Client: The target is a carboxypeptidase-like regulatory domain-containing protein from an unclassified Sphingobacterium.

Target sequence: MITPITKTVGKGLLLFSLMSMSAPVALAQSQIKISGKVSSSTGEPLAGVTVQIKGVKNGTVTDGAGNYQILARDIDVLIFSLVGKEKAEVQVNKKDHINLVLQESSSLIDEVVVVGYGTQKKK

Starting minibinder sequence: SFSENYEFKRNKDGSLEVSEDADDVDVFTNGSHFKLIFDDGTEIIWNPDTKTLTFVLPKGTPEARKWVRKMADKLGELYDIEYVKIIILRNQ

Consultant: Every structure and binding effect here is computed rather than measured.

Client: The first variant changes the binder's Ile86 to Gly and Leu89 to Trp. Ile86 pairs backbone to backbone with target Val113, while Leu89 only grazes target Val83 and Leu108 to Asp110. What happens?

Consultant: It scores below the starting design, so neither substitution stays. Gly86 pairs with target Val112 instead, Trp89 rests against target Val83 and Ile109, and binder Asp73 loses its hydrogen bond to target Tyr117. Flexible glycine may loosen the strand pairing, though the bulky tryptophan could also be responsible.

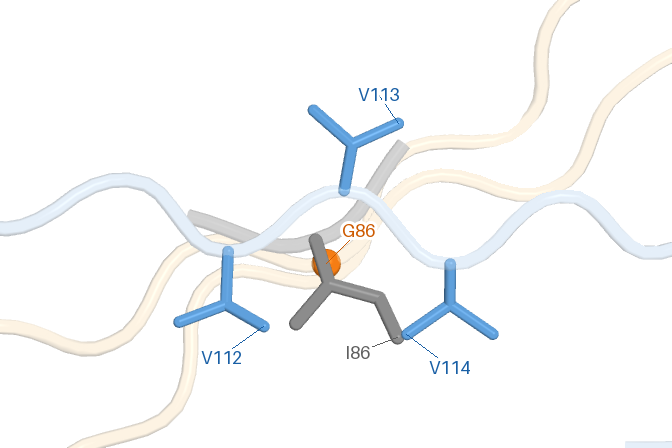
Ile86 to Gly near target Val112, Val113 and Val114, with the old side chain in gray, the new in orange and target residues in blue. Throughout, dashed lines are the polar contacts of just the one model drawn; the text counts only contacts that most of the models share.

Client: What about His33 to Phe with Arg65 to His? His33 lies against target Asp63 and hydrogen-bonds to the Gly64 backbone, and Arg65 forms a salt bridge with target Glu111.

Consultant: This variant is predicted to bind more tightly and becomes the best design so far. Phe33 covers target Asp63 and Gly64, His65 has no stable contact, and binder Asp49 loses its hydrogen bond to Gly64. A nonpolar ring may suit the exposed surface at that glycine, but either substitution could account for the gain.

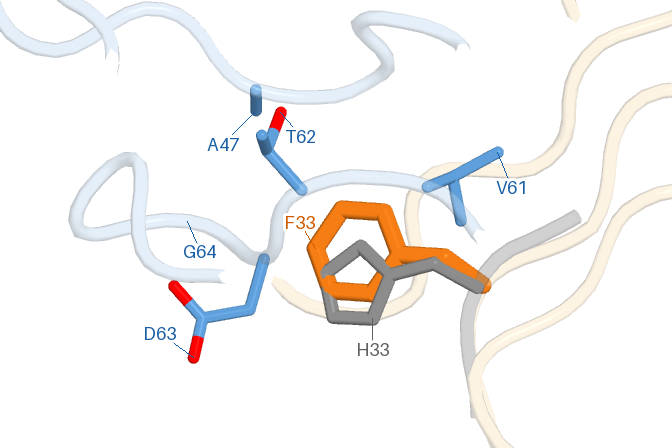
His33 to Phe beside target Val61, Asp63 and Gly64.

Client: Building on that, what does Ile86 to Met do? The isoleucine holds target Val113 through its backbone.

Consultant: Predicted binding is essentially unchanged, so Ile86 stays. Methionine keeps the pairing and also leans on Val113, a contact that seems to add little.

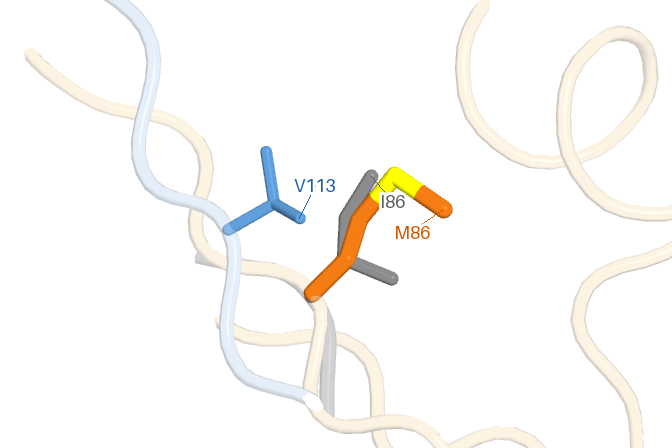
Ile86 to Met beside target Val113.

Client: And Glu82 to Arg with Ile86 to Tyr? These residues make backbone hydrogen bonds with target Tyr117 and Val113, respectively.

Consultant: The variant scores level with the best design so far and is set aside. Both pairings persist, and Tyr86 packs against Val113. Backbone bonds need no particular side chain, which probably explains why a reversed charge and a large ring are tolerated.

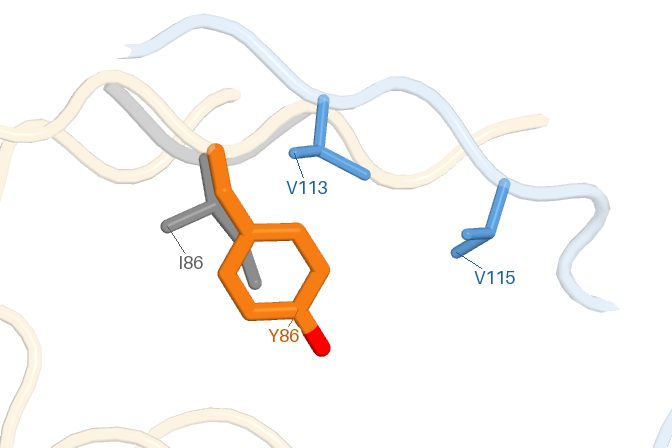
Ile86 to Tyr near target Val113 and Val115.

Client: Suppose we change Phe33 to Tyr and Val56 to Ala. Phe33 covers target Asp63 and Gly64, and Val56 sits against target Val83.

Consultant: That is expected to be a weaker binder, so both are dropped. Tyr33 keeps the ring contacts and adds a hydrogen bond to the Gly64 backbone, while Ala56 hardly reaches Val83. Lost hydrophobic packing is a plausible cause, although partly burying the tyrosine hydroxyl might also carry a cost.

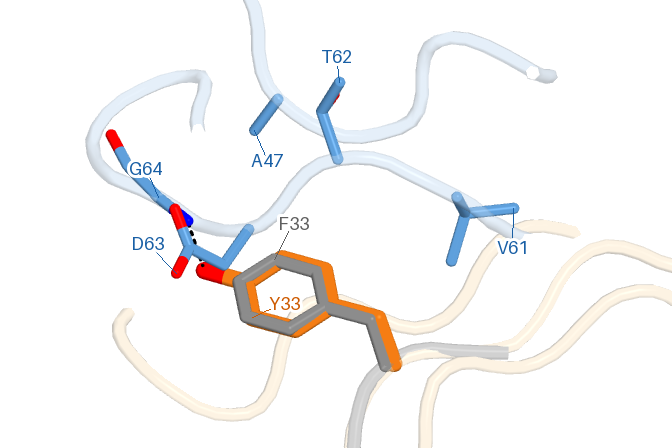
Phe33 to Tyr beside target Val61, Asp63 and Gly64.

Client: How about Asp80 to Leu and Lys85 to Glu? Asp80 has no lasting target contact, and Lys85 lies across target Val112 and Val114.

Consultant: Predicted affinity hardly moves, and neither is kept. Leu80 stays out of contact, and Glu85 touches the same valines. They probably meet the carbon stem of the side chain, leaving the charge at its tip unimportant.

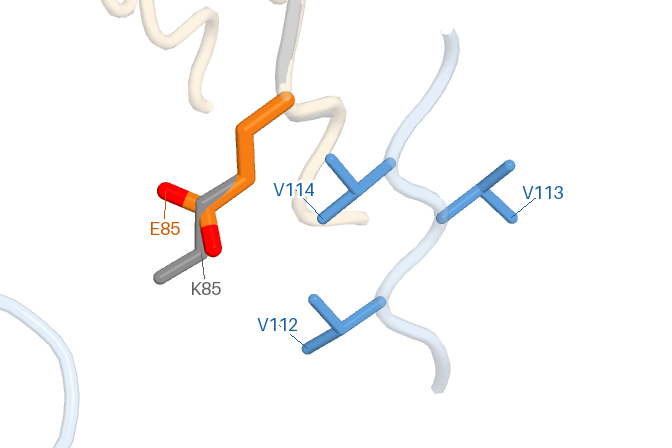
Lys85 to Glu beside target Val112, Val113 and Val114.

Client: Asp73, in the binder's helix, hydrogen-bonds to target Tyr117. What comes of Asp73 to Asn?

Consultant: It scores about the same, so the aspartate remains. Asn73 only brushes target Tyr117 and Lys121, suggesting that the hydrogen bond contributes little.

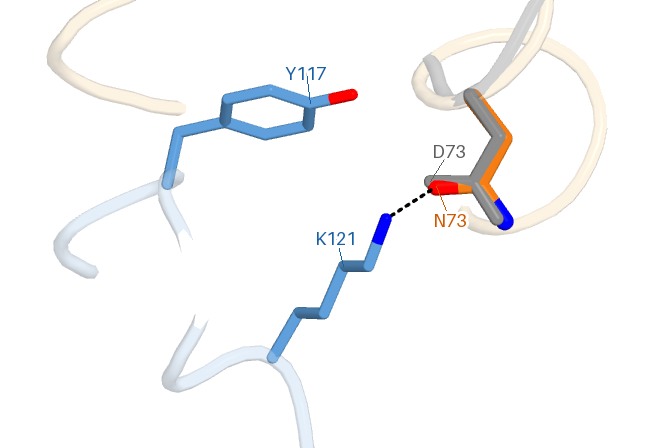
Asp73 to Asn near target Tyr117 and Lys121.

Client: What about Ile45 to Leu, at a binder strand position with no consistent target contact?

Consultant: This substitution is predicted to stabilize the complex, giving a new best design so far. Leu45 reaches target Gly48, and binder Phe33 gains contact with target Val61, while binder Arg90 comes away from target Asp110. Removing isoleucine's branch near the backbone may let the sheet settle against the target, so the Gly48 contact need not be the cause.

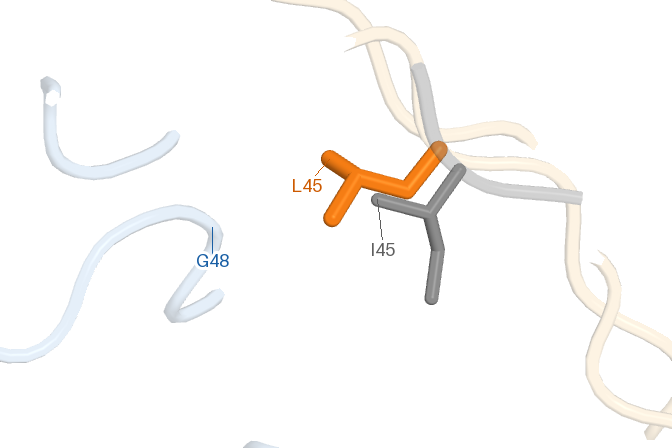
Ile45 to Leu beside target Gly48.

Client: With Leu45 in place, consider Asp73 to Leu and Ile87 to Leu. Asp73 bonds to target Tyr117, and Ile87 nestles among target Val83, Ile109 and Val112.

Consultant: There is no clear change in predicted binding, and both are left behind. Leu73 meets target Gln120 and Lys121, and binder Arg69 also reaches Gln120. Leu87 retains only Val112, and binder Tyr83 leaves target Val114. The gains may offset the losses, or none may matter much.

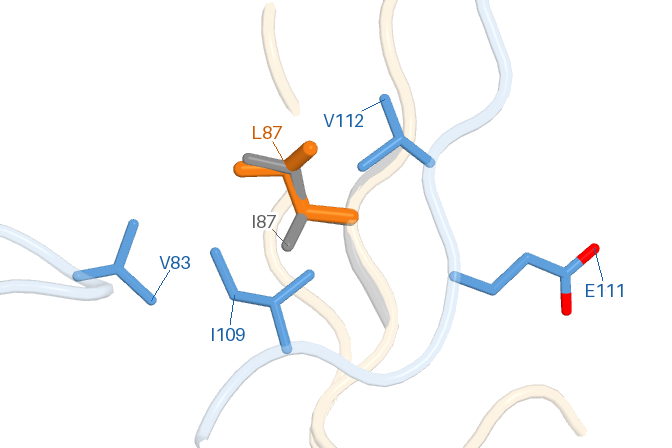
Ile87 to Leu near target Val83, Ile109 and Val112.

Client: And Asn30 to Leu with Arg90 to Lys? Asn30 touches target Val61 and hydrogen-bonds to its backbone. Arg90 rests on target Leu108, with their backbones paired.

Consultant: The result scores on a par with the best design so far, which stands. Leu30 packs against target Val61 and Asp63, perhaps making up for the missing hydrogen bond. Lys90 preserves the Leu108 contacts and adds target Asp110. Binder Lys35 loses its hydrogen bond to target Thr50 without an evident net cost.

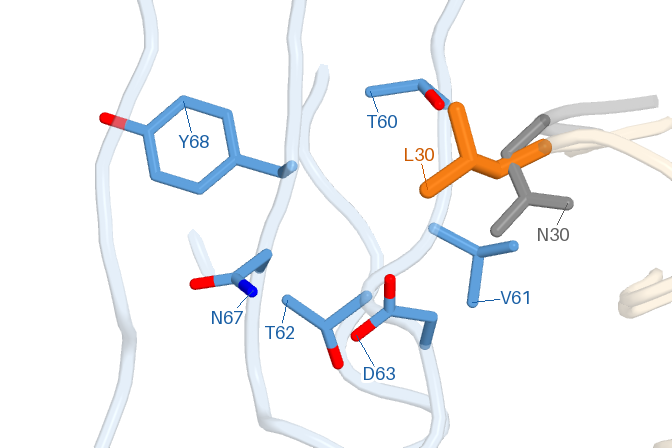
Asn30 to Leu near target Val61, Asp63 and Asn67.

Client: What if Thr29 to Leu is combined with Ile86 to Met? Thr29 makes a backbone hydrogen bond to target Thr60, and Ile86 pairs with target Val113.

Consultant: This variant scores above the best design so far and replaces it. Both backbone interactions remain, and Met86 leans on Val113. Binder Phe28 shifts from target Asn58 to Thr60, binder Phe33 shifts from Val61 to Gly64, and binder Asn30 gains a hydrogen bond to the target's Asn67 backbone. Since Met86 alone made no difference earlier, Leu29 is the likelier contributor, perhaps by adjusting how its strand sits.

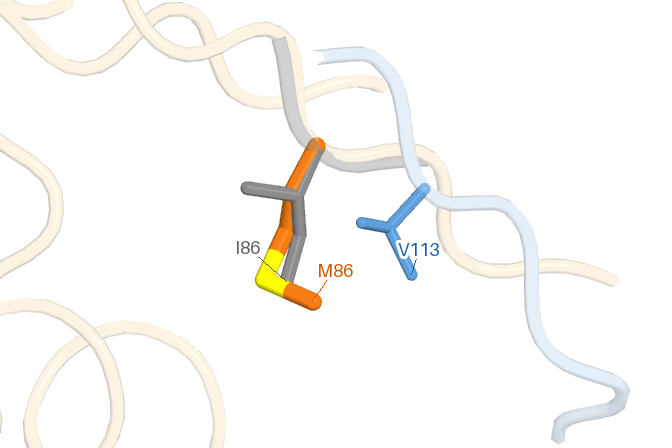
Ile86 to Met next to target Val113.

Client: Lys35 hydrogen-bonds to target Thr50 and the backbone of target Gly48. How does Lys35 to Arg fare?

Consultant: It is predicted to bind much more weakly, so lysine stays. Arg35 keeps both bonds and adds another to the target's Ser81 backbone, so the contacts do not explain the drop. The site may accommodate lysine's compact ammonium group but be strained by arginine's broad, flat guanidinium.

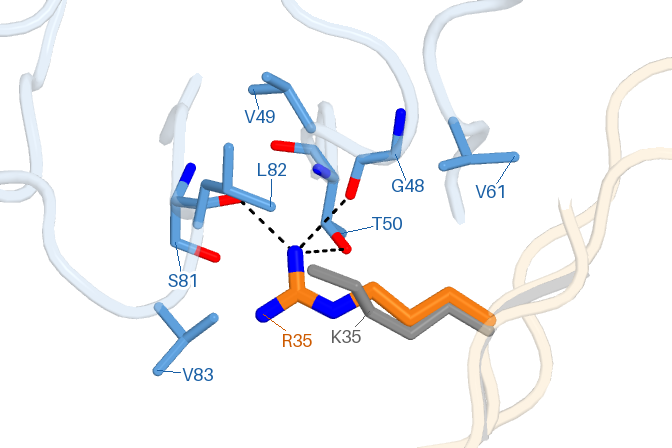
Lys35 to Arg among target Gly48, Thr50 and Ser81.

Client: What about the binder's Tyr83 to Phe? Its ring lies on target Val114.

Consultant: The complex is predicted to be about as stable as before, and tyrosine is retained. Phe83 keeps that contact, so the hydroxyl appears dispensable. A salt bridge appears between binder Arg90 and target Asp110, with no apparent benefit.

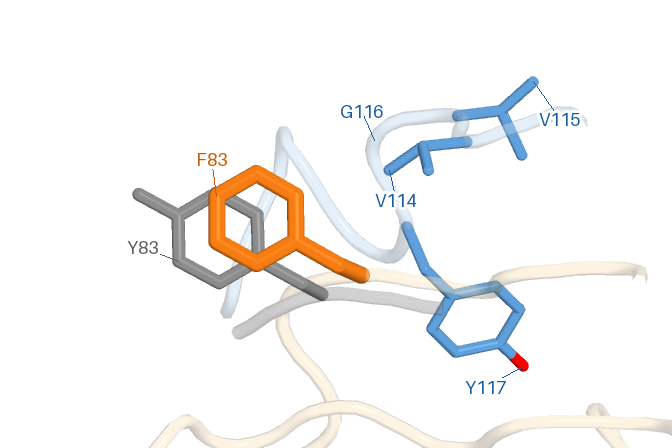
Tyr83 to Phe near target Val114 through Tyr117.

Client: And Tyr83 to Met with Lys85 to Val? Both touch target Val114, and Lys85 also reaches target Val112.

Consultant: The pair scores much like the best design so far and is not adopted. Both new residues contact Val114, though Val85 no longer reaches Val112. This face of the strand seems to need only modest nonpolar contact, without requiring a ring or a charge.

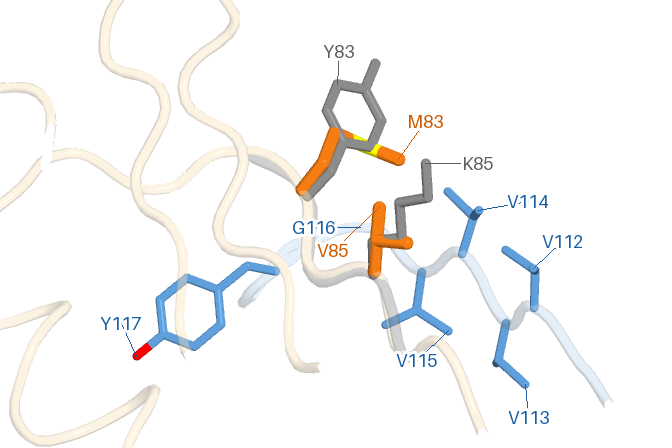
Tyr83 to Met and Lys85 to Val alongside target Val112 through Tyr117.

Client: Met86 both pairs with and packs against target Val113. What does the reversal, Met86 to Ile, do?

Consultant: Predicted binding holds steady, and methionine remains. Ile86 keeps the backbone pairing but gives up the packing. Since little changes, this points to Leu29 as the source of the earlier gain.

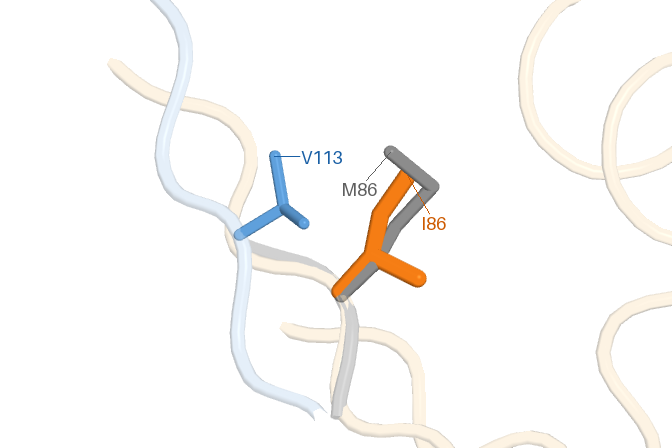
Met86 to Ile beside target Val113.

Client: How about Asp26 to Val and Leu45 to Ala? Asp26 touches target Lys57 and forms a salt bridge with it, and Leu45 contacts target Gly48.

Consultant: This is expected to be a comparable binder, so neither is carried forward. Val26 still touches Lys57 without the salt bridge, Ala45 loses target contact, and binder Lys35 no longer bonds to target Thr50. Unless the substitutions offset each other, none of those interactions is essential. Leucine's earlier advantage may have come mostly from removing isoleucine.

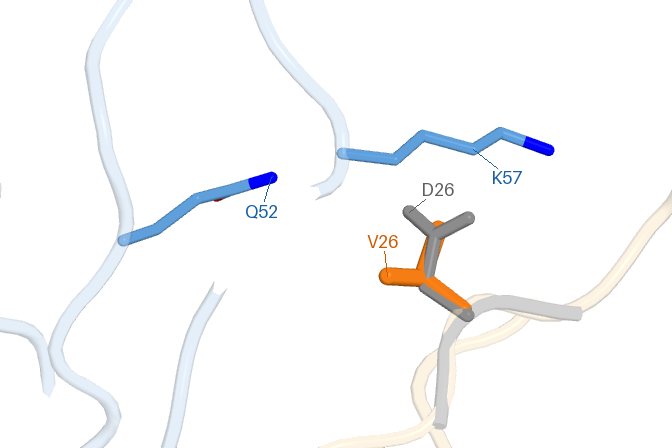
Asp26 to Val near target Gln52 and Lys57.

Client: Which design comes out best overall?

Consultant: The one carrying Thr29 to Leu, His33 to Phe, Ile45 to Leu, Arg65 to His and Ile86 to Met. It scores far above the start, and its interface is predicted with confidence.

Final sequence: SFSENYEFKRNKDGSLEVSEDADDVDVFLNGSFFKLIFDDGTEILWNPDTKTLTFVLPKGTPEAHKWVRKMADKLGELYDIEYVKMIILRNQ

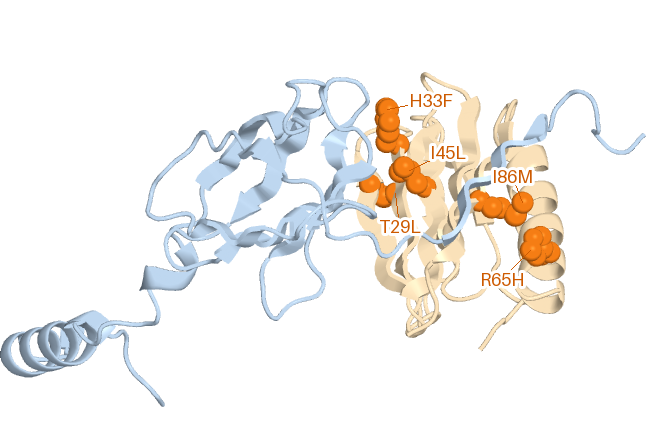
The whole final complex, with the target in pale blue, the binder in pale orange and side chains that differ from the start as orange spheres.

Client: So what does this target want from a binder?

Consultant: The predictions favor a binder strand, residues 82 to 90, paired along target Leu108 to Tyr117. Side chains at 82, 83, 85 and 86 can vary considerably, provided the backbone pairing holds. Binder Val56 and Ile87 supply hydrophobic contact around target Val83.

On the other patch, they favor Phe28 across target Thr50, Gln52, Gly59 and Thr60, though it is never varied, and Leu29 with its backbone bonded to Thr60. They also favor Phe33 over target Asp63 and Gly64, which arrives together with His65, along with leucine rather than isoleucine at 45 and lysine at 35 beside target Gly48. The salt bridges from binder positions 26 and 65 and the hydrogen bond from 73 appear optional.

Above all, the predictions argue against arginine at 35. They also disfavor Gly86 with Trp89, and Tyr33 with Ala56, although the responsible member of each pair is unresolved.